# Designing a minibinder against a Streptomyces 3'-phosphoesterase

The target was a 3'-phosphoesterase from Streptomyces, or possibly one domain of it. The site spanned strands and loops rich in arginine and lysine, with hydrophobic patches among them.

Target sequence: MGERERLGDHRGQRDVDRTGEPSGERAPAGDARPRFVVQIHDAGTLHFDFRLQVGDVLKSWSVPRGPSARPKDKRLAVPTGDHPLVHEDFEGVIAPDEYGGGTVIVWDRGTYEPLGPDAGFEEGLRRGHVSFRLHGAKLRGTYALTRFRGEDDWLLVKAGGGTGHGHGTPNPRRARSVATGRTLGQVAAGA

Starting 64-residue minibinder: MKIDIDFNKDSGNLSIFIEINKDTLLVIDIEKDEEEGTYEIQPTLVTPDGIKKKLITLPEEDFQ

Here is the predicted structure of the unmutated complex.
Amino acid sequence: MGERERLGDHRGQRDVDRTGEPSGERAPAGDARPRFVVQIHDAGTLHFDFRLQVGDVLKSWSVPRGPSARPKDKRLAVPTGDHPLVHEDFEGVIAPDEYGGGTVIVWDRGTYEPLGPDAGFEEGLRRGHVSFRLHGAKLRGTYALTRFRGEDDWLLVKAGGGTGHGHGTPNPRRARSVATGRTLGQVAAGA
Amino acid sequence: MKIDIDFNKDSGNLSIFIEINKDTLLVIDIEKDEEEGTYEIQPTLVTPDGIKKKLITLPEEDFQ
């Protein structure tokens, strides 16, 4: 039961001052909601990184086609390593000789609300399915990440009964940062 | 080899998921860029070594 793992770290009082750790008993209204970020990274090949704050880390997926704001578009999402929380605001140029070298913009960011049963968001991640509501500048509404093949392949999907109106995935070369308004090219030139 | 096709009839987007073997997944996404008047085709290959992809852009006028 998920209660045992929480009791191993904390008591029944929720640790509300420890960065919005998601659990079934932590209502968003009583705490700062956890954050999400979508970054676009040009490392010779362009990709989108979708990241959700879970506790003290950013759980991360590479989304090669990028997230879609059109309901029911299914986007491949491949888990990558956890990232430190400081990466949620990173925009700039990583040196070419470092791992992940290249240019990064923060395309979208905001908060999210875990949805689903009280068992907690981390249990959903282990089972291979989480639902959450995004409150971003560009991505809003209910999304799900669902593992569909083995351990390594997930789908990122916007739920809902909307039509197909609205934008699918931005052209990553023309996309602009929510933080600065810059494109990847502008960041690369001003590094 | 397993092939799954996902067509979103509301958006017209097409995704083809091709499990070549247990270690290799190829996903082909086809979407129209209405602003540029192009079809964008993006194969993505997922292997244990990582993810590789390419964007192929075809002007809509080439299909008239």

All structures and outcomes here were computed, and none was checked by experiment. Each mutant was made from the running best, initially the starting design.

Mutant 1. D29Y replaced a strand 3 aspartate lying against the target's R65, and L55D a strand 5 leucine with no lasting target contact. The modelled interaction got stronger, and both substitutions were kept. Y29 lay against target R65 and R75 and hydrogen-bonded to the backbone of K74 and L76. D55 stayed out of contact, so the tyrosine was the likelier cause, though neither was tested alone.

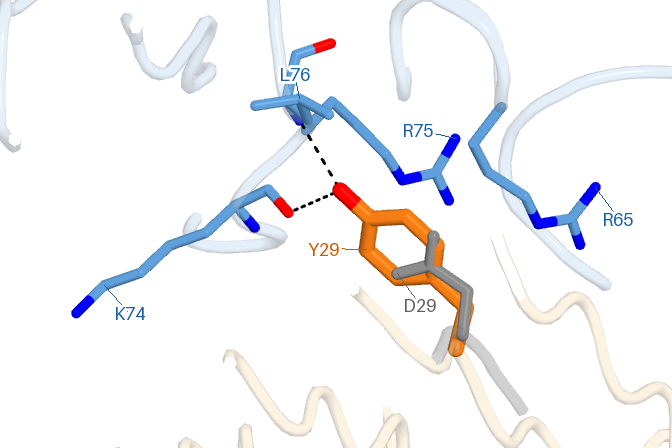
D29Y beside target R65, K74, R75 and L76, with the old side chain gray, the new one orange and target residues blue. Dashes in these pictures mark polar contacts in a single prediction; the discussion ignores those that don't recur across predictions.

Mutant 2. Q42F changed a strand 4 glutamine resting on the target's R65. It was predicted to be neutral, and the running best stood. The phenylalanine also leaned on R65, apparently an even trade.

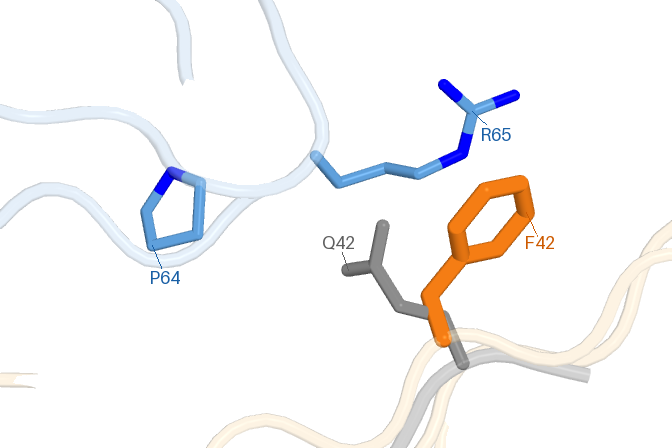
Q42F with target P64 and R65.

Mutant 3. E19Y replaced a strand 2 glutamate salt-bridged to the target's R149, and V27I a strand 3 valine that grazed L76. The pair was expected to hurt. Y19 packed against target F148 and R149, and I27 against L76, but the added packing may not have repaid the lost charge pair.

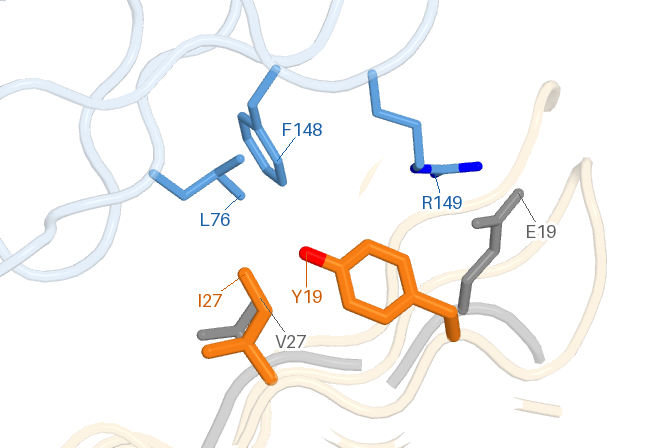
E19Y and V27I with target L76, F148 and R149.

Mutant 4. N8H altered a strand 1 asparagine that hydrogen-bonded to the target's D73 and the backbone of P71. This was a poorer predicted binder, with no reliable placement on the target. The ring probably could not reproduce the small amide's hydrogen bonds.

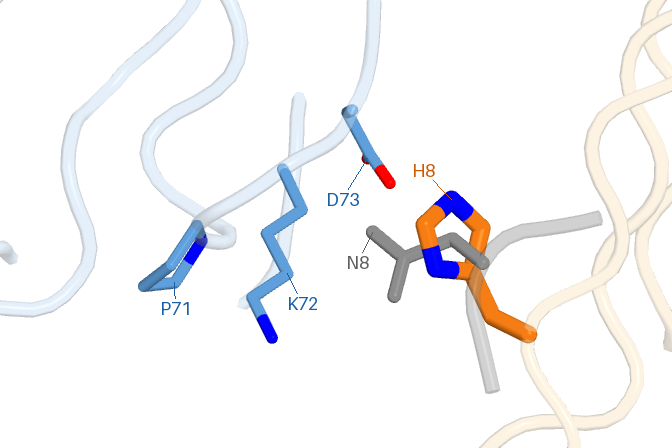
N8H with target P71, K72 and D73.

Mutant 5. On strand 2, N13D replaced an asparagine hydrogen-bonded to the target's D73, and E19V the glutamate paired with R149. The modelled interaction got weaker, and the binding mode became uncertain. Repulsion between aspartates, the missing salt bridge or both could have been responsible.

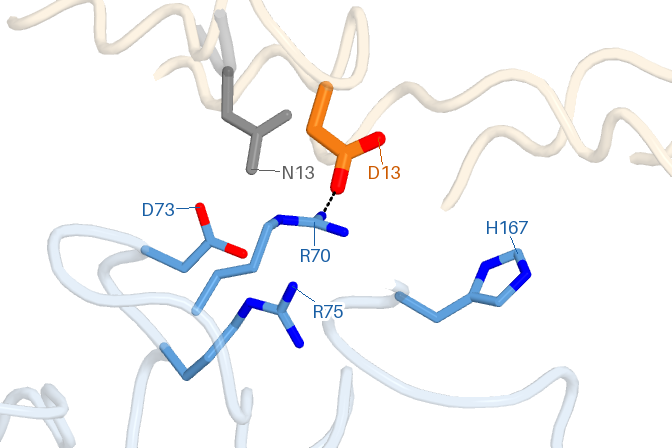
N13D with target R70, D73, R75 and H167.

Mutant 6. N8E put an acid in place of the asparagine that held the target's P71 and D73. It was predicted to be deleterious. E8 lay against target R70 without either hydrogen bond, and the binder's S11 lost its bond to D73, suggesting that this loop needed a hydrogen-bond donor.

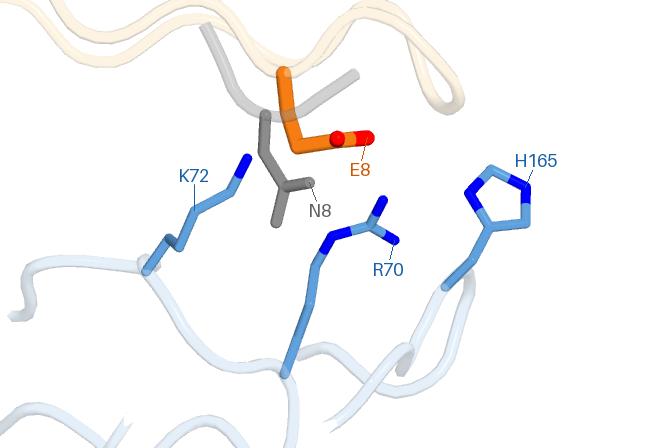
N8E with target R70, K72 and H165, the old binder overlaid on the new pose.

Mutant 7. K53S shortened a strand 5 lysine that touched the target's T45, L46 and P64 and hydrogen-bonded to the L46 backbone. The mutant was a better predicted binder and became the running best. Serine only brushed target T45 and P64, so the contacts did not explain the gain.

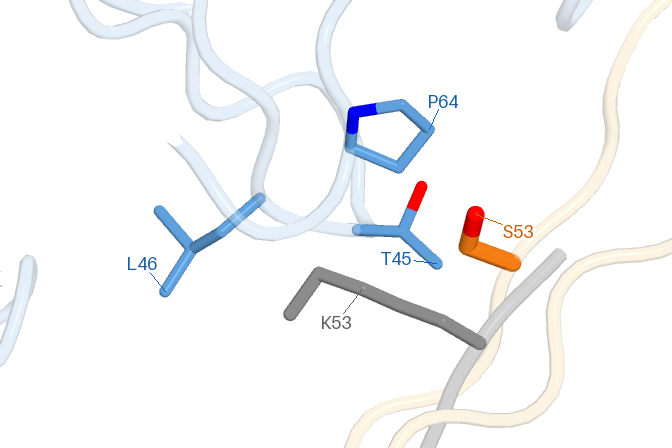
K53S with target T45, L46 and P64.

Mutant 8. S11D changed a loop serine that touched the target's R70 and hydrogen-bonded to D73, while E19W removed the glutamate paired with R149. The modelled interaction got much weaker, and no dependable pose emerged. As in mutant 5, an acid near target D73 came with a lost salt bridge, and either might have mattered.

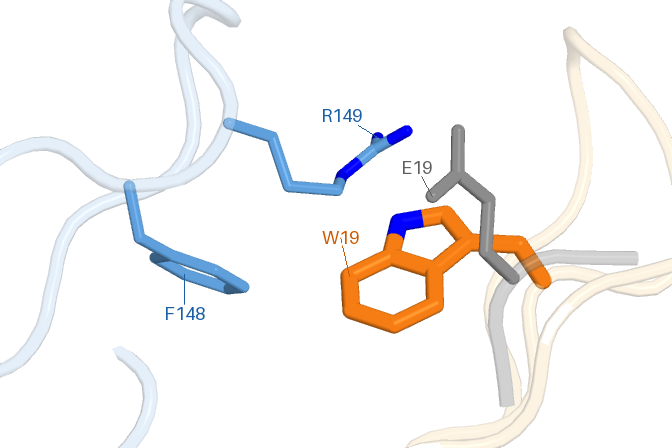
E19W with target F148 and R149.

Mutant 9. N13L replaced the strand 2 asparagine bonded to the target's D73, and Q42F the glutamine now bonded to the backbone of P64 and R65. Together they were expected to help, and both were carried forward. L13 packed against target D73 and F42 against P64 and R65, while the binder's E31 swapped a salt bridge from target R75 to R70. Nonpolar packing seemed to make up for the lost hydrogen bonds. Mutant 2 pointed toward the leucine as the cause, but the background had since changed.

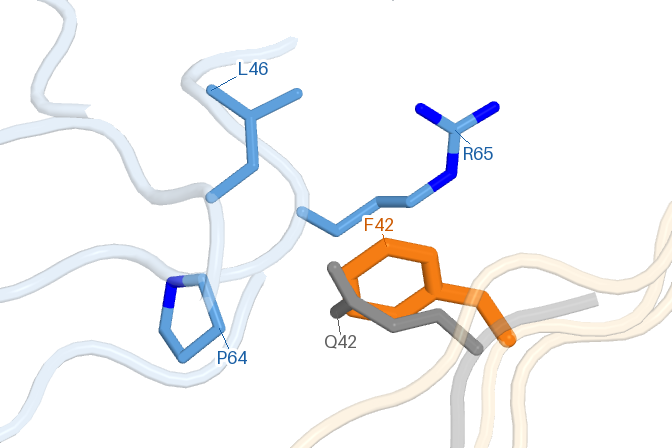
Q42F with target L46, P64 and R65.

Mutant 10. P43L replaced a strand 4 proline that made no persistent contact with the target. The substitution was predicted to be beneficial and joined the running best. Leucine made no such contact either. Proline lacks the backbone NH used in sheet pairing, so removing it may have steadied the strand carrying the binder's F42 and T44.

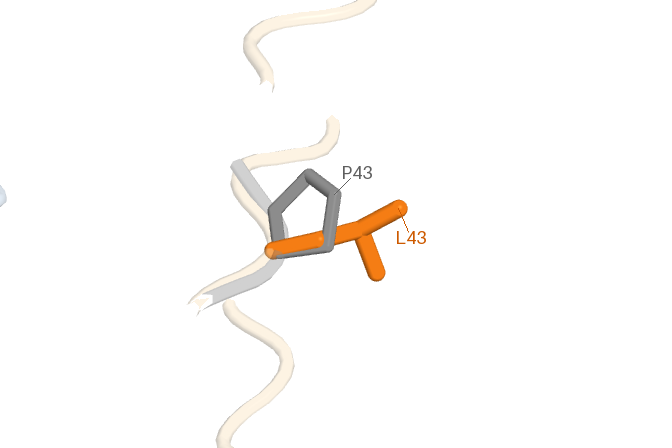
P43L, with no target residue near enough to draw.

Mutant 11. L13H changed the leucine on the target's D73, and K22Q a loop lysine whose backbone hydrogen-bonded to R149. This was expected to be a much weaker binder. H13 gained a hydrogen bond to target D73, but Q22 hardly reached R149, and the binder's L25, V27 and Y29 each lost some packing. That loosening along strand 3 may have been the cause, though it could not be assigned to either substitution.

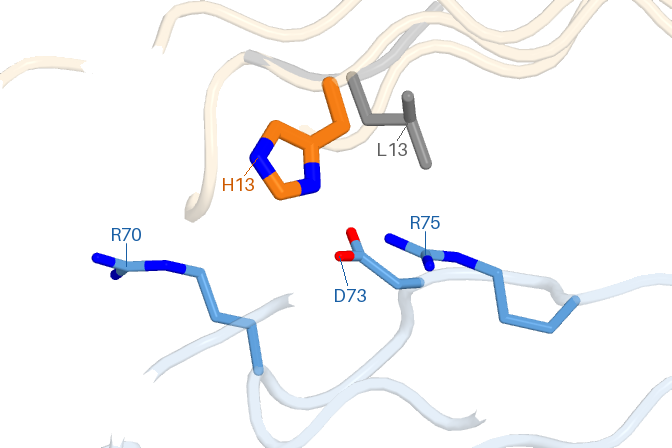
L13H with target R70, D73 and R75.

Mutant 12. N8W replaced the asparagine at the target's P71, K72 and D73, and F42D the ring covering P64 and R65. The result was a far poorer predicted binder that could not be placed with confidence. Crowding at the loop and loss of aromatic packing were both plausible reasons.

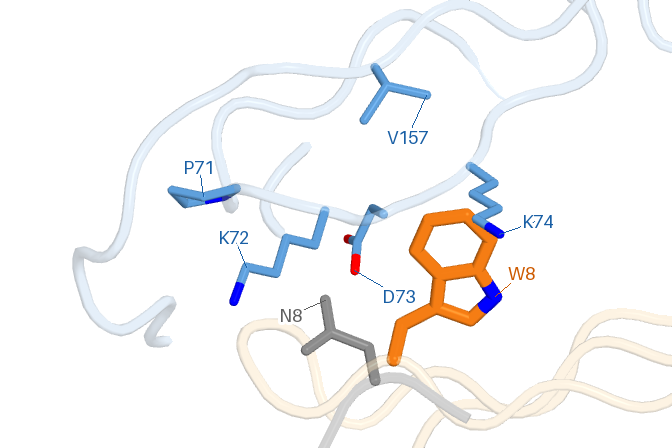
N8W with target P71, K72, D73, K74 and V157, the mutant overlaid on the earlier pose.

Mutant 13. S15D altered a strand 2 serine that only skimmed the target's K74. It was predicted to be strongly deleterious. Aspartate skimmed K74 too, leaving the drop unexplained by contacts. Perhaps the charge was partly shielded from water without gaining a salt bridge.

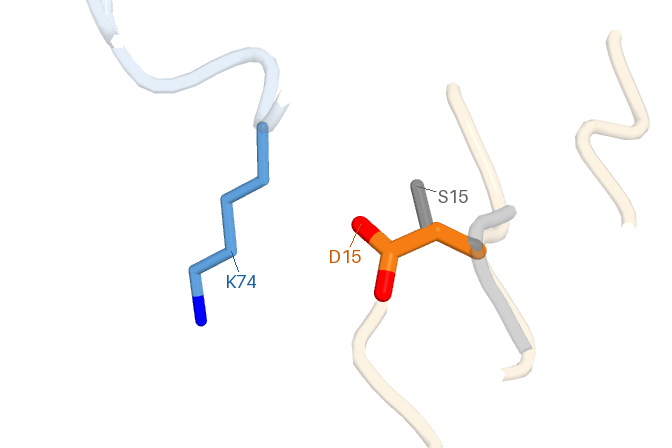
S15D with target K74.

Mutant 14. S53Y enlarged the strand 5 serine that lightly touched the target's T45 and P64. The modelled interaction got weaker. Tyrosine packed against target T45, L46 and H47 and bonded to the L46 backbone, much as lysine had. Both larger residues trailed serine, suggesting that bulk here compromised the fit elsewhere.

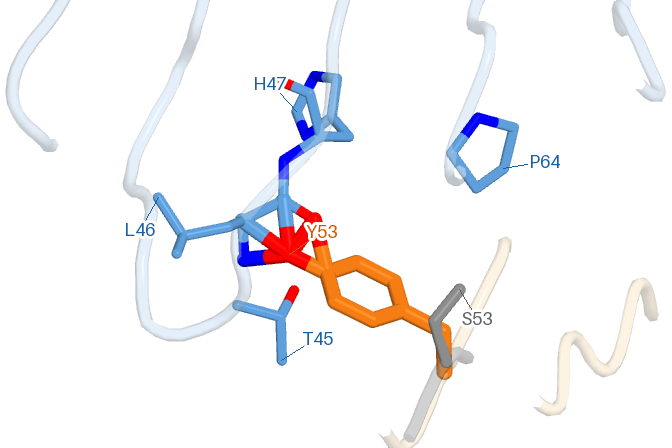
S53Y with target T45, L46, H47 and P64.

Mutant 15. Y29D and F42Q restored two starting residues, replacing the tyrosine at the target's R65 and K74 to L76 and the phenylalanine on P64 and R65. The reversal was expected to hurt badly. No trustworthy pose remained, probably because both rings around target R65 were gone, along with the tyrosine's hydrogen bonds.

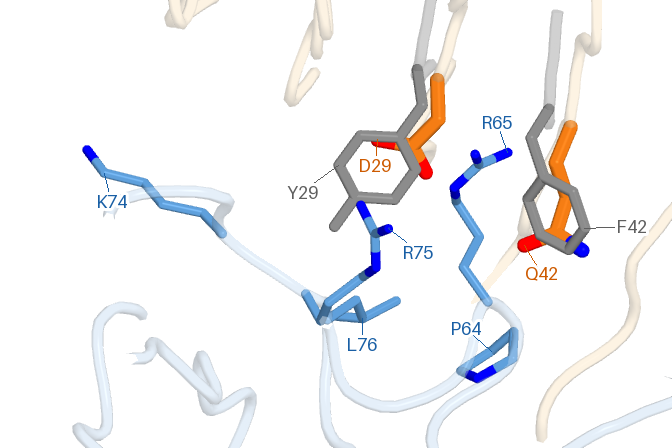
Y29D and F42Q with target P64, R65, K74, R75 and L76.

Mutant 16. S11K lengthened the loop serine that touched the target's R70 and bonded to D73. This made a much poorer predicted binder, with its position unresolved. Lysine could in principle pair with target D73, but it may have been too long, or repelled by R70.

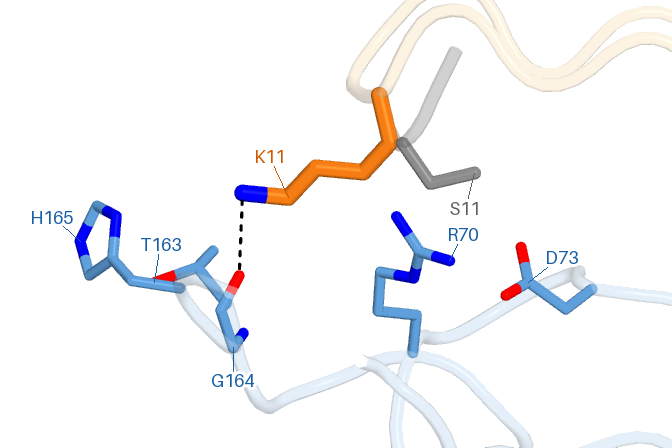
S11K with target R70, D73, T163, G164 and H165.

Mutant 17. L25H replaced a strand 3 leucine nestled against the target's R149 and D153. The modelled interaction weakened sharply, and the pose became unreliable. Although those neighbors were charged, they apparently suited an aliphatic side chain better than a polar ring.

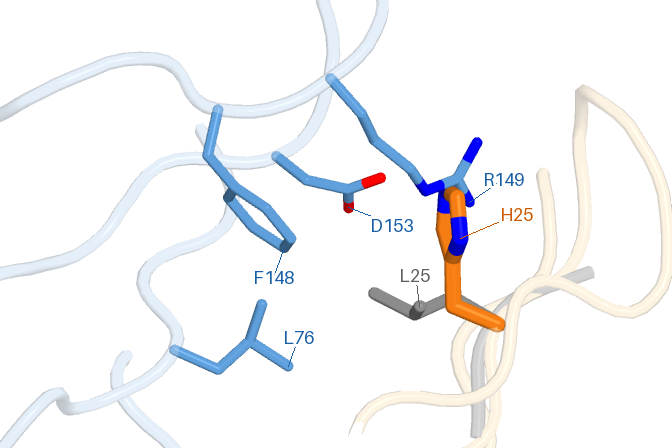
L25H with target L76, F148, R149 and D153, the mutant overlaid on the earlier pose.

Mutant 18. Y29F removed only the hydroxyl from the tyrosine that lay against the target's R65, K74 and R75 and bonded to the K74 and L76 backbone. It was expected to be a far weaker binder. The ring still met target R65 and R75, but the hydrogen bonds vanished, the pose shifted and the binder's K22 lost its bond to target R149. The hydroxyl likely held the binder in register.

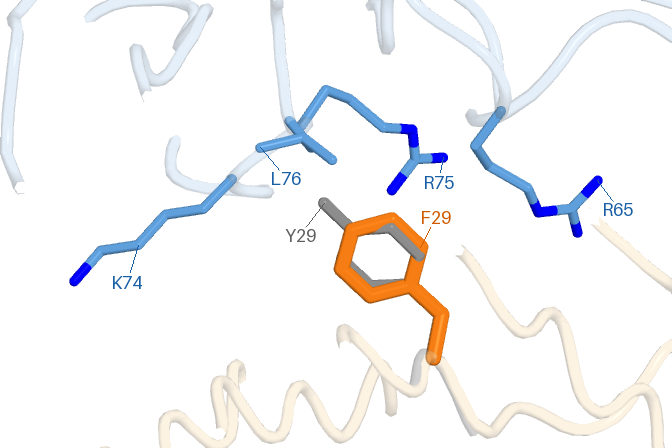
Y29F with target R65, K74, R75 and L76.

The overall best was mutant 10, carrying N13L, D29Y, Q42F, P43L, K53S and L55D. It was a far better predicted binder than the start, with a confidently modelled interface.

Final sequence: MKIDIDFNKDSGLLSIFIEINKDTLLVIYIEKDEEEGTYEIFLTLVTPDGIKSKDITLPEEDFQ

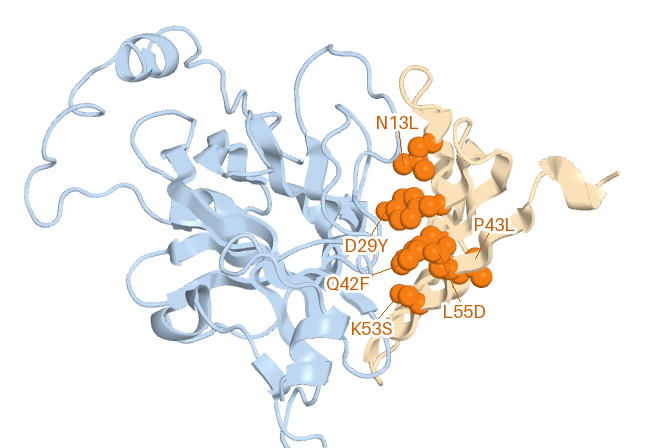
The final complex, with the target pale blue, the binder pale orange and side chains that differ from the start as orange spheres.

The predictions favored a binder anchored by Y29, with its ring against the target's R65 and R75 and its hydroxyl reaching the target backbone. They also favored small, neutral hydrogen-bonders, N8 and S11, at the target's D73 loop, and aliphatic L25 beside target R149. Binder L13 and F42 were supported as a pair, and the E19 salt bridge looked worth keeping, though it was never removed alone. Away from close contact, the binder fared better with leucine than proline at 43, and with a small residue at 53.

The predictions disfavored larger or charged residues at binder positions 8 and 11, an acid at 15, a polar ring at 25, bulk at 53 and loss of the hydroxyl at 29. Despite the site's positive charge, every mutant that added an acid at the interface was a poorer predicted binder.